# A helical minibinder against a bacterial PadR protein

The starting design was a 67-residue minibinder that laid its first helix against a bacterial protein containing the N-terminal domain of a PadR transcription regulator.

Target sequence: MSEKDKFLGEFEQMTMLALLQLDNEAYGAAIRQLLAEQVNRNVAIGALYSTLERLERKGMVESRLGEATAQRGGRAKRYFKVTAQGHSALKRARQAMDTLWQGLSVRHSLSQEG

Starting design: SISEDDLSDEELDDLFSRAYYYYKGLKKKLEKDGDEDAAEKAKEEVREYFRSKGFDEDLIEELIKAL

A model of the two together, with the target as the first chain:
């Protein structure tokens, strides 16, 4: 498949990284809580679910129905995980950012702080 | 009517998950019947369902945007 529209937006990357920190299995409220706690990013849950759906359509994440239990009143949760394609896209985005930061180090604009 | 501010994070999570699975079931059934407008028709049925349950239009639109 072509790579011409595989650049991940910032919030898409944060969402996927949060999923990976949650052992690559999480529902929306858990992702929202992690983003608030770790990066001080308070996201409306509707916006988060819209982002998750867009990521799923792009093949970056996938979802499944978790088990319903009597403890949760028989209501199943929708769990998300990053796919292998999503891992590759994240790696590509990180390497692009690292390359640009390295360019600053070569010119000594940031490395002089050391 | 019931708005996002009336619901806890757990209740909202449940709502978005229920909307998703309800939509997928409706869409799959319509697709099996050969309906070329299955996604749009399924979304309209989801709107009508949650409207009948008393949810406000802003919250319903957020649910639909995530489908």
């Amino acid at each position: 498949m072509s790579e011409k529209d595989k650049f991940l937006g910032e919030f898409e990357q944060m969402t996927m990284l949060a999923l990976l920190q949650l052992d690559n299995e999480a529902y929306g409220a858990a992702i929202r809580q992690l983003l608030a706690e770790q990066v001080n990013r308070n996201v409306a849950i509707g916006a988060l679910y819209s982002t998750l759906e867009r990521l799923e359509r792009k093949g970056m994440v996938e979802s499944r129905l978790g088990e319903a239990t009597a403890q949760r009143g028989g209501r199943a949760k929708r769990y998300f995980k990053v796919t292998a394609q999503g891992h590759s896209a994240l790696k590509r985005a990180r390497q692009a950012m690292d390359t640009l930061w390295q360019g600053l180090s070569v010119r000594h604009s940031l490395s002089q702080e050391g | 009517s019931i708005s996002e501010d009336d619901l806890s994070d757990e209740e909202l999570d449940d709502l978005f998950s229920r909307a998703y699975y309800y939509y997928k079931g409706l869409k799959k059934k319509l697709e099996k019947d050969g309906d070329e407008d299955a996604a749009e028709k399924a979304k309209e049925e989801v709107r009508e369902y949650f409207r009948s349950k008393g949810f406000d239009e802003d919250l319903i639109e957020e649910l639909i945007k995530a489908l």

On binder helix 1, D13 hydrogen-bonded to the target's Y49 and to the backbone of its G28 and A29. The binder's D9, D13 and D14 formed salt bridges with target R32, K77 and R75, respectively. Binder L12 and F16 covered target I45, while binder Y20 and Y21 lay against target R78, on a strand. From binder helix 3, A66 joined F16 against target Y49.

All structures and binding outcomes here were computed, and none was measured.

## The target's R78 and the binder's C-terminus

In trial 1, what happened to predicted binding with Y20H was that it stayed about level. Histidine rested against target R78 as tyrosine had and added a hydrogen bond to it. That bond brought no evident advantage, and the starting sequence remained the working design, on which the next trial was built.

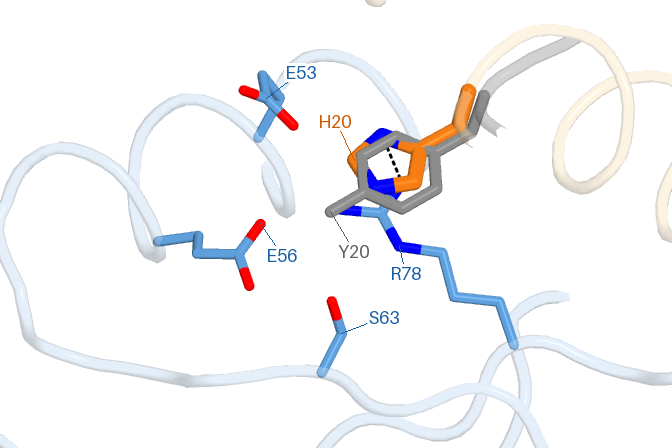
Y20H beside target E53, E56 and R78, with the old side chain gray, the new one orange and target residues blue. Throughout, dashed lines are the polar contacts of just the one model drawn; only those that persist from model to model count as bonds in the text.

With Y20D in trial 2, binding was expected to fall far below that of the working design. The variant could not be placed reliably on the target. An acid might seem a natural partner for target R78, but aspartate has no ring to lay against it and may have been repelled by target E53 and E56.

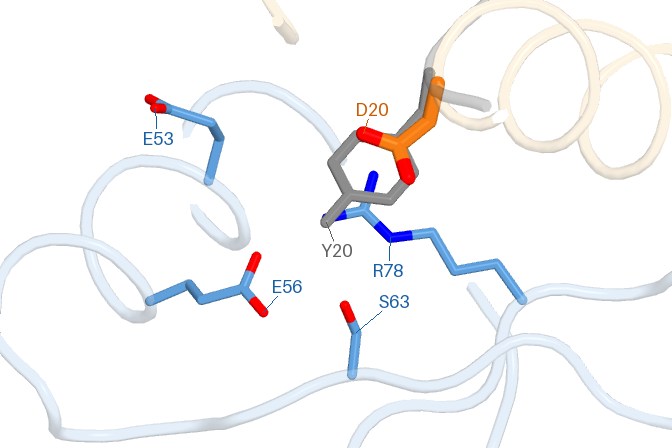
Y20D with target E53, E56, S63 and R78.

Relative to the working design, Y20F + L67Q in trial 3 made the modelled interaction weaker. Phenylalanine kept the contact with target R78 and also leaned on target E53. At the binder's C-terminus, leucine had grazed target E53 and R57, whereas glutamine grazed only R57. This trial alone could not assign the loss to either substitution.

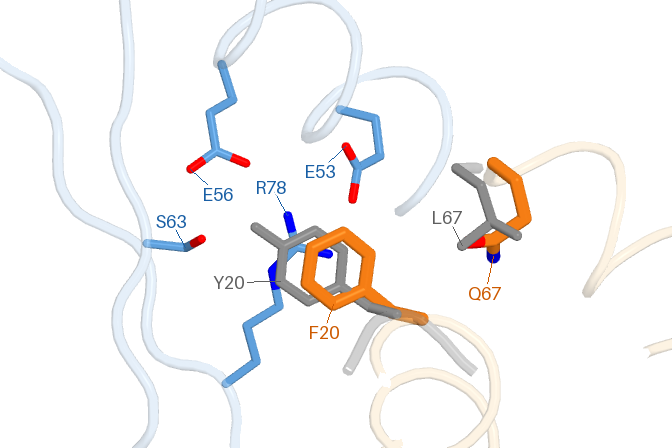
The Y20F + L67Q variant near target E53, E56 and R78.

Trial 4 took L67Q alone, and predicted binding went down. Glutamine skimmed target E53 and R57 much as leucine had, but binder Y21 lost its hydrogen bond to the backbone of target L65. L67Q could therefore have accounted for the previous loss, although its own faint contacts did not explain why.

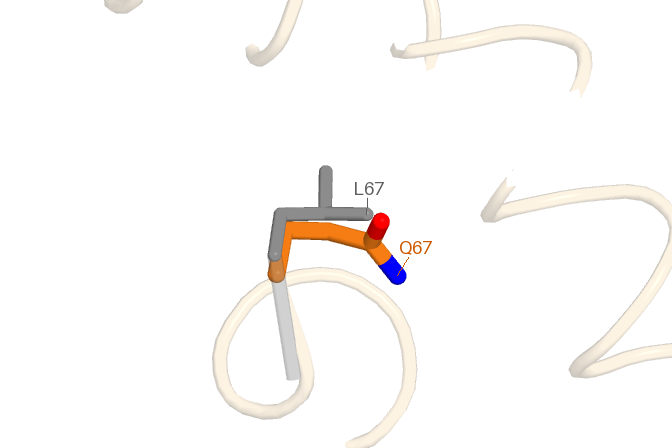
L67Q, with no target residue close enough to be drawn.

## Around the target's A29, G46 and Y49

For D13Y in trial 5, binding was expected to decrease relative to the working design. Aspartate had bonded to the backbone at target G28 and A29, where the start of a helix suits a small, negatively charged group. The binder now adopted a different pose, with tyrosine against target Y49, L52, E53, R78 and F80 and hydrogen-bonded to E56. These contacts apparently did not make up for the old ones.

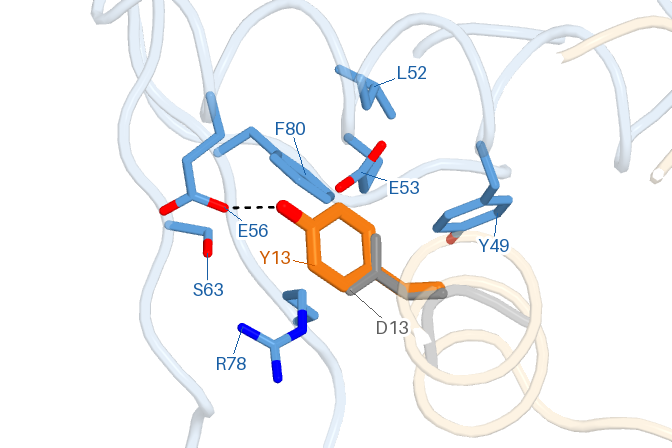
D13Y among target Y49, L52, E56, R78 and F80, with the old binder laid onto the new pose.

In trial 6, Y20H + E62S made the predicted interaction stronger, and the variant became the working design. Histidine again hydrogen-bonded to target R78. On binder helix 3, glutamate had brushed target G46 and A47, while serine made no lasting contact. Binder D13 also lost its bond to target G28. Since Y20H alone had been neutral, the gain seemed to come from E62S or the combination, for reasons the contacts left unclear.

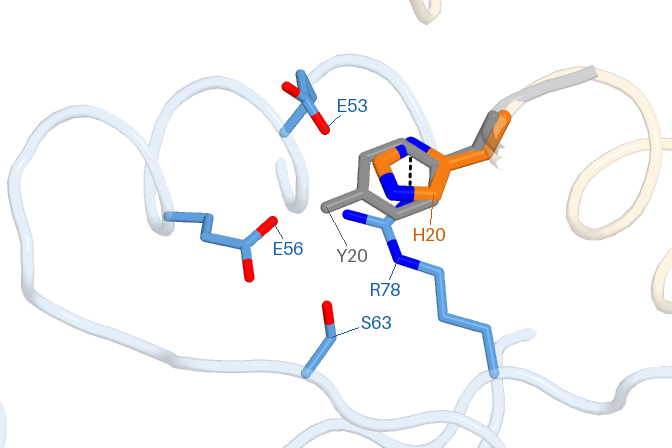
Y20H facing target E53, E56, S63 and R78.

With D9E + L67R in trial 7, predicted binding dropped steeply. Binder D9 had paired with target R32, and binder L67 had lain loosely by target E53 and R57, but no dependable complex emerged for the variant. The longer acid may have fitted poorly, or the new arginine may have been repelled by target R57.

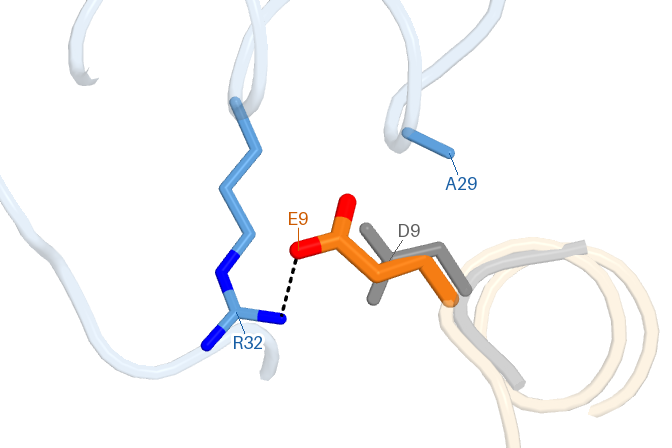
D9E beside target A29 and R32.

Once D13E + A66L was introduced in trial 8, binding was expected to decrease greatly relative to the working design. Both original residues had touched target Y49, and the variant's position was uncertain. Each substitution enlarged a side chain, so crowding was a plausible cause, though neither could be singled out.

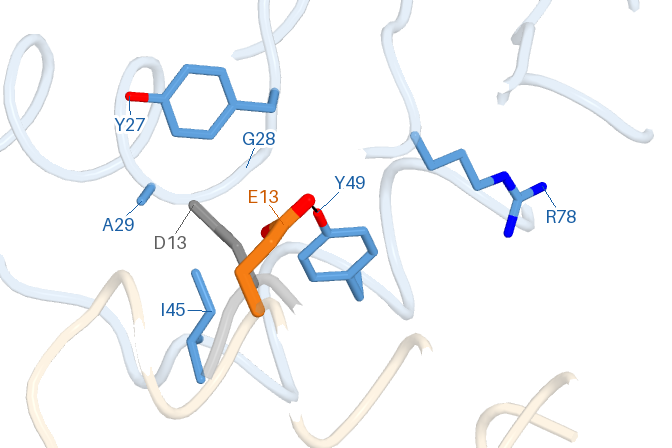
D13E with target Y27, G28, A29 and Y49.

## Helix 1 along the target's R75 loop and R32

Relative to the working design, D14S + S17V in trial 9 strengthened the modelled interaction, and both substitutions were carried forward. Binder D14 had by then been only marginally in touch with target R75 and A76, and serine just reached R75. Valine replaced a hydrogen bond to the backbone of target R78 with packing against that residue, whose long side chain offers some nonpolar surface. Elsewhere, binder E10 settled against target Y27 and hydrogen-bonded to it, and binder D13 regained its bond to target G28. The pair may have seated the helix better.

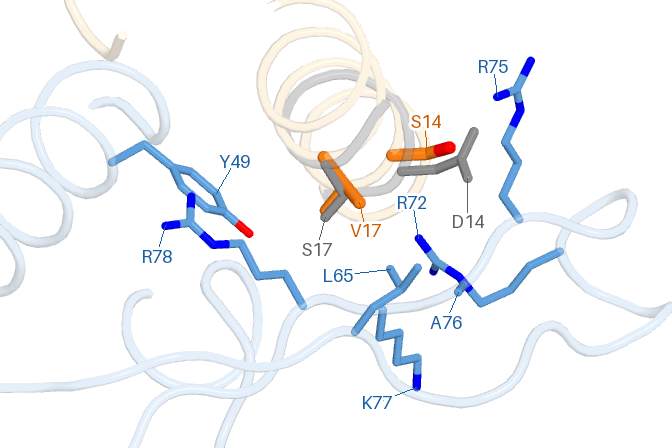
D14S + S17V alongside target R75, A76, K77 and R78.

What happened to predicted binding with D13L in trial 10 was that it fell sharply. No convincing placement was found. Leucine is close to aspartate in shape, but its side chain cannot hydrogen-bond to target G28, A29 or Y49, which suggested that this site needed polar chemistry as well as fit.

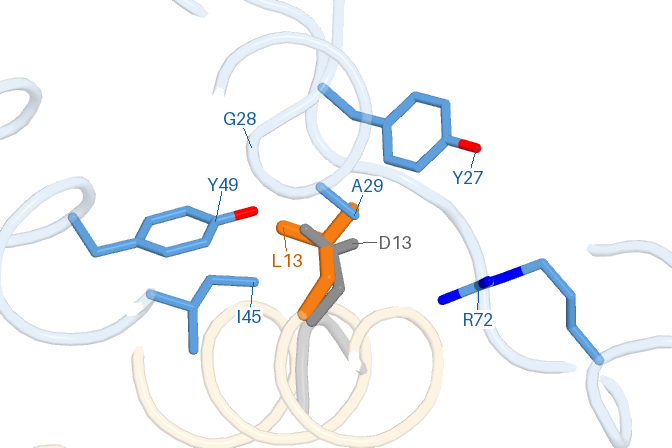
D13L laid onto the earlier design's pose, near target Y27, G28, A29 and Y49.

With S14A in trial 11, binding was expected to be far weaker than that of the working design. Alanine rested on target R75, which serine had only grazed, while binder E10 and D13 both stopped packing against target Y27. A polar residue at position 14 may have helped keep the helix aligned, though these small changes hardly explained so large a loss.

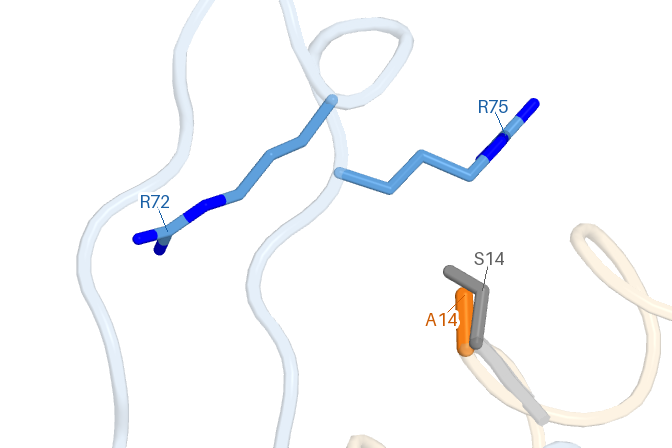
S14A next to target R72 and R75.

In trial 12, D9M made the computed interaction stronger, and it joined the working design. The salt bridge to target R32 gave way to methionine lying against both R32 and I45, and binder E11 gained a salt bridge with target R75. The flexible, nonpolar side chain probably extended the hydrophobic patch that binder L12 and F16 already formed over target I45.

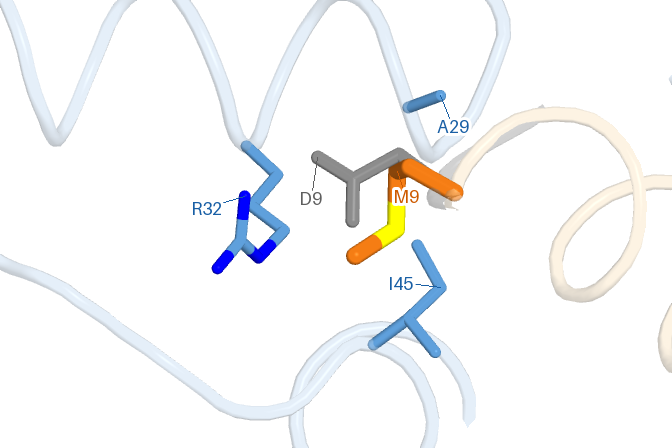
D9M with target A29, R32 and I45.

## The patch over the target's I45 and Y49

Trial 13 combined D13Y + F16S, and predicted binding went down by a wide margin. The variant had no well-defined place on the target. It lacked both the hydrogen-bonding aspartate and the ring that had covered target I45, G46 and Y49. D13Y had been unfavorable in an earlier design, and F16S may have compounded the damage.

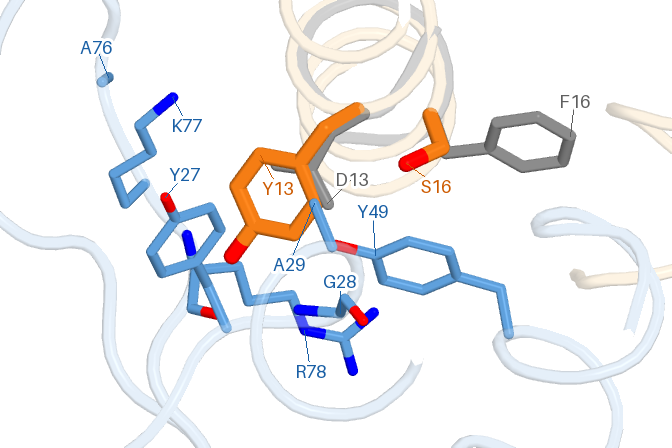
D13Y + F16S laid onto the earlier design's pose, with target Y27, A29, Y49 and K77.

For F16S + A66N in trial 14, binding was expected to drop far below that of the working design. Binder F16 and A66 had met target Y49 from separate helices, and with polar residues in their places no trustworthy pose remained. Loss of that nonpolar surface was a likely cause, but neither substitution was tried alone.

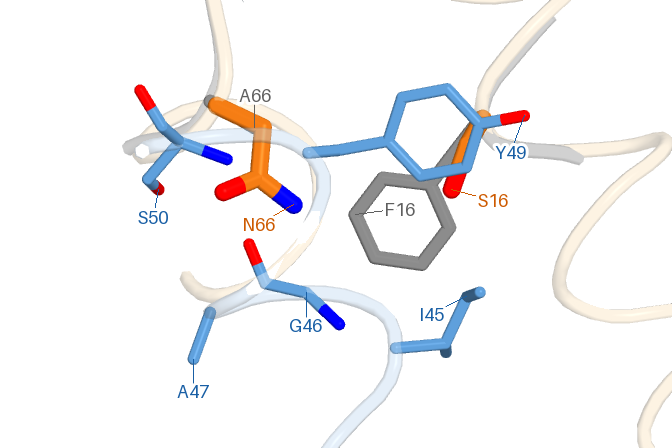
F16S + A66N laid onto the earlier design's pose, by target I45, G46, Y49 and S50.

## The polar rim

Relative to the working design, S14N + S62E in trial 15 made the predicted interaction neither clearly stronger nor weaker, and the pair was not kept. Serine had by then been resting on target R75, whereas asparagine only skimmed R75 and A76. Binder E11 lost its salt bridge, and the restored E62 found no steady partner where serine had brushed target G46. Unless the substitutions offset each other, serine was not essential at either position.

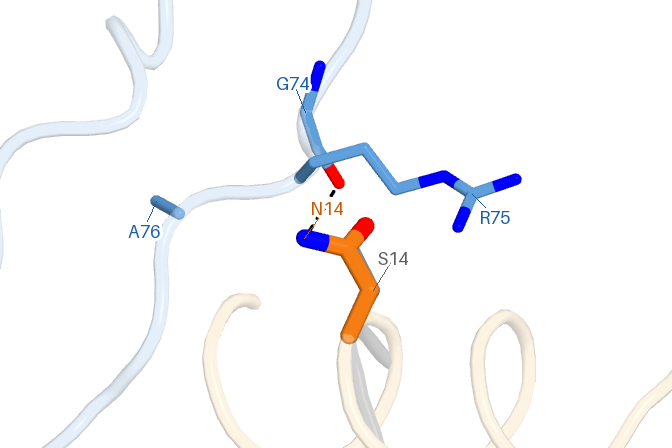
S14N beside target G74, R75 and A76.

With E10F + E11Q in trial 16, modelled binding went down. Binder E10 had hydrogen-bonded to target Y27 and paired with target K77, but phenylalanine lay against target R75 instead. Glutamine gave up the salt bridge from binder E11 to R75 and gained nothing stable. Removing negative charge beside this basic loop probably cost more than the ring returned.

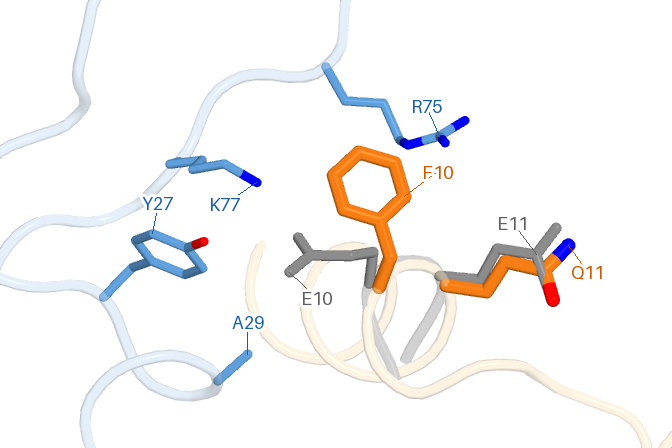
E10F + E11Q with target Y27, A29, R75 and K77.

Once E10G + L67Y was made in trial 17, binding was expected to decrease markedly from that of the working design. The variant could not be positioned with any certainty. Glycine removed the side chain that had held target Y27 and K77 and may have loosened helix 1, while tyrosine added bulk near target R57. Either could have contributed.

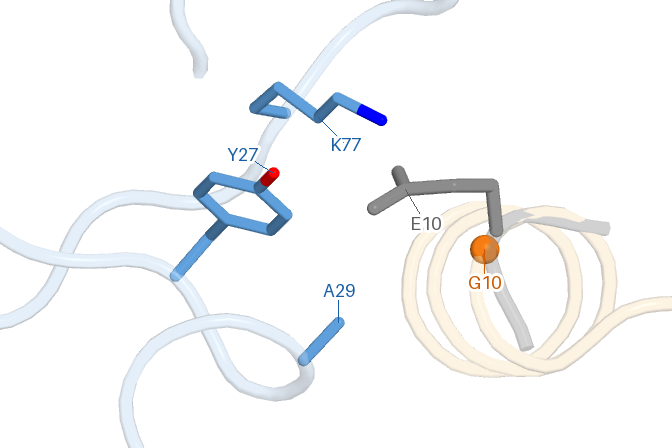
E10G laid onto the earlier design's pose, near target Y27, A29 and K77.

In trial 18, K65Q left the predicted interaction about as strong as before, and the working design was unchanged. This residue on binder helix 3 hydrogen-bonded to target S50 through its own backbone. Glutamine did the same, which probably explained why the exchange mattered little.

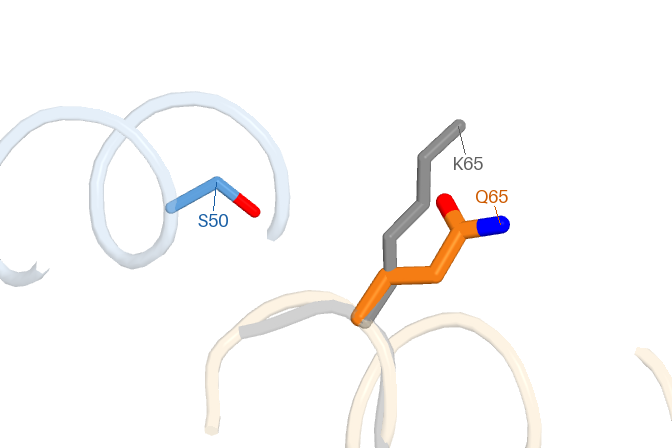
K65Q beside target S50.

## The interface as a whole

The best design was the one reached in trial 12. It carried D9M + D14S + S17V + Y20H + E62S and was predicted to bind far better than the start.

Final design: SISEDDLSMEELDSLFVRAHYYYKGLKKKLEKDGDEDAAEKAKEEVREYFRSKGFDEDLIESLIKAL

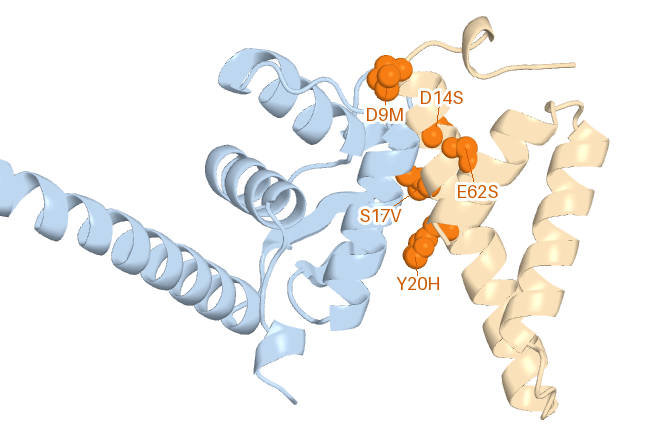
The whole final complex, with the target pale blue, the binder pale orange and the side chains that differ from the start as orange spheres.

The predictions favored a binder anchored by aspartate at position 13, hydrogen-bonded to the target's A29 backbone and Y49. Beside it, they favored nonpolar binder residues, M9, L12, F16 and a small A66, over the target's I45 and Y49. The acidic binder residues E10 and E11 suited target Y27, K77 and R75, and a small polar residue suited binder position 14. Target R78 was best covered by binder V17 and the rings of H20 and Y21.

The predictions disfavored replacing binder D13, or placing aspartate at 20, alanine at 14 or glutamine at 67. Variants that lost binder F16 or E10 also fared poorly, though always alongside another substitution. Even lightly engaged positions deserved caution, since every variant that replaced binder L67 was predicted to bind more weakly.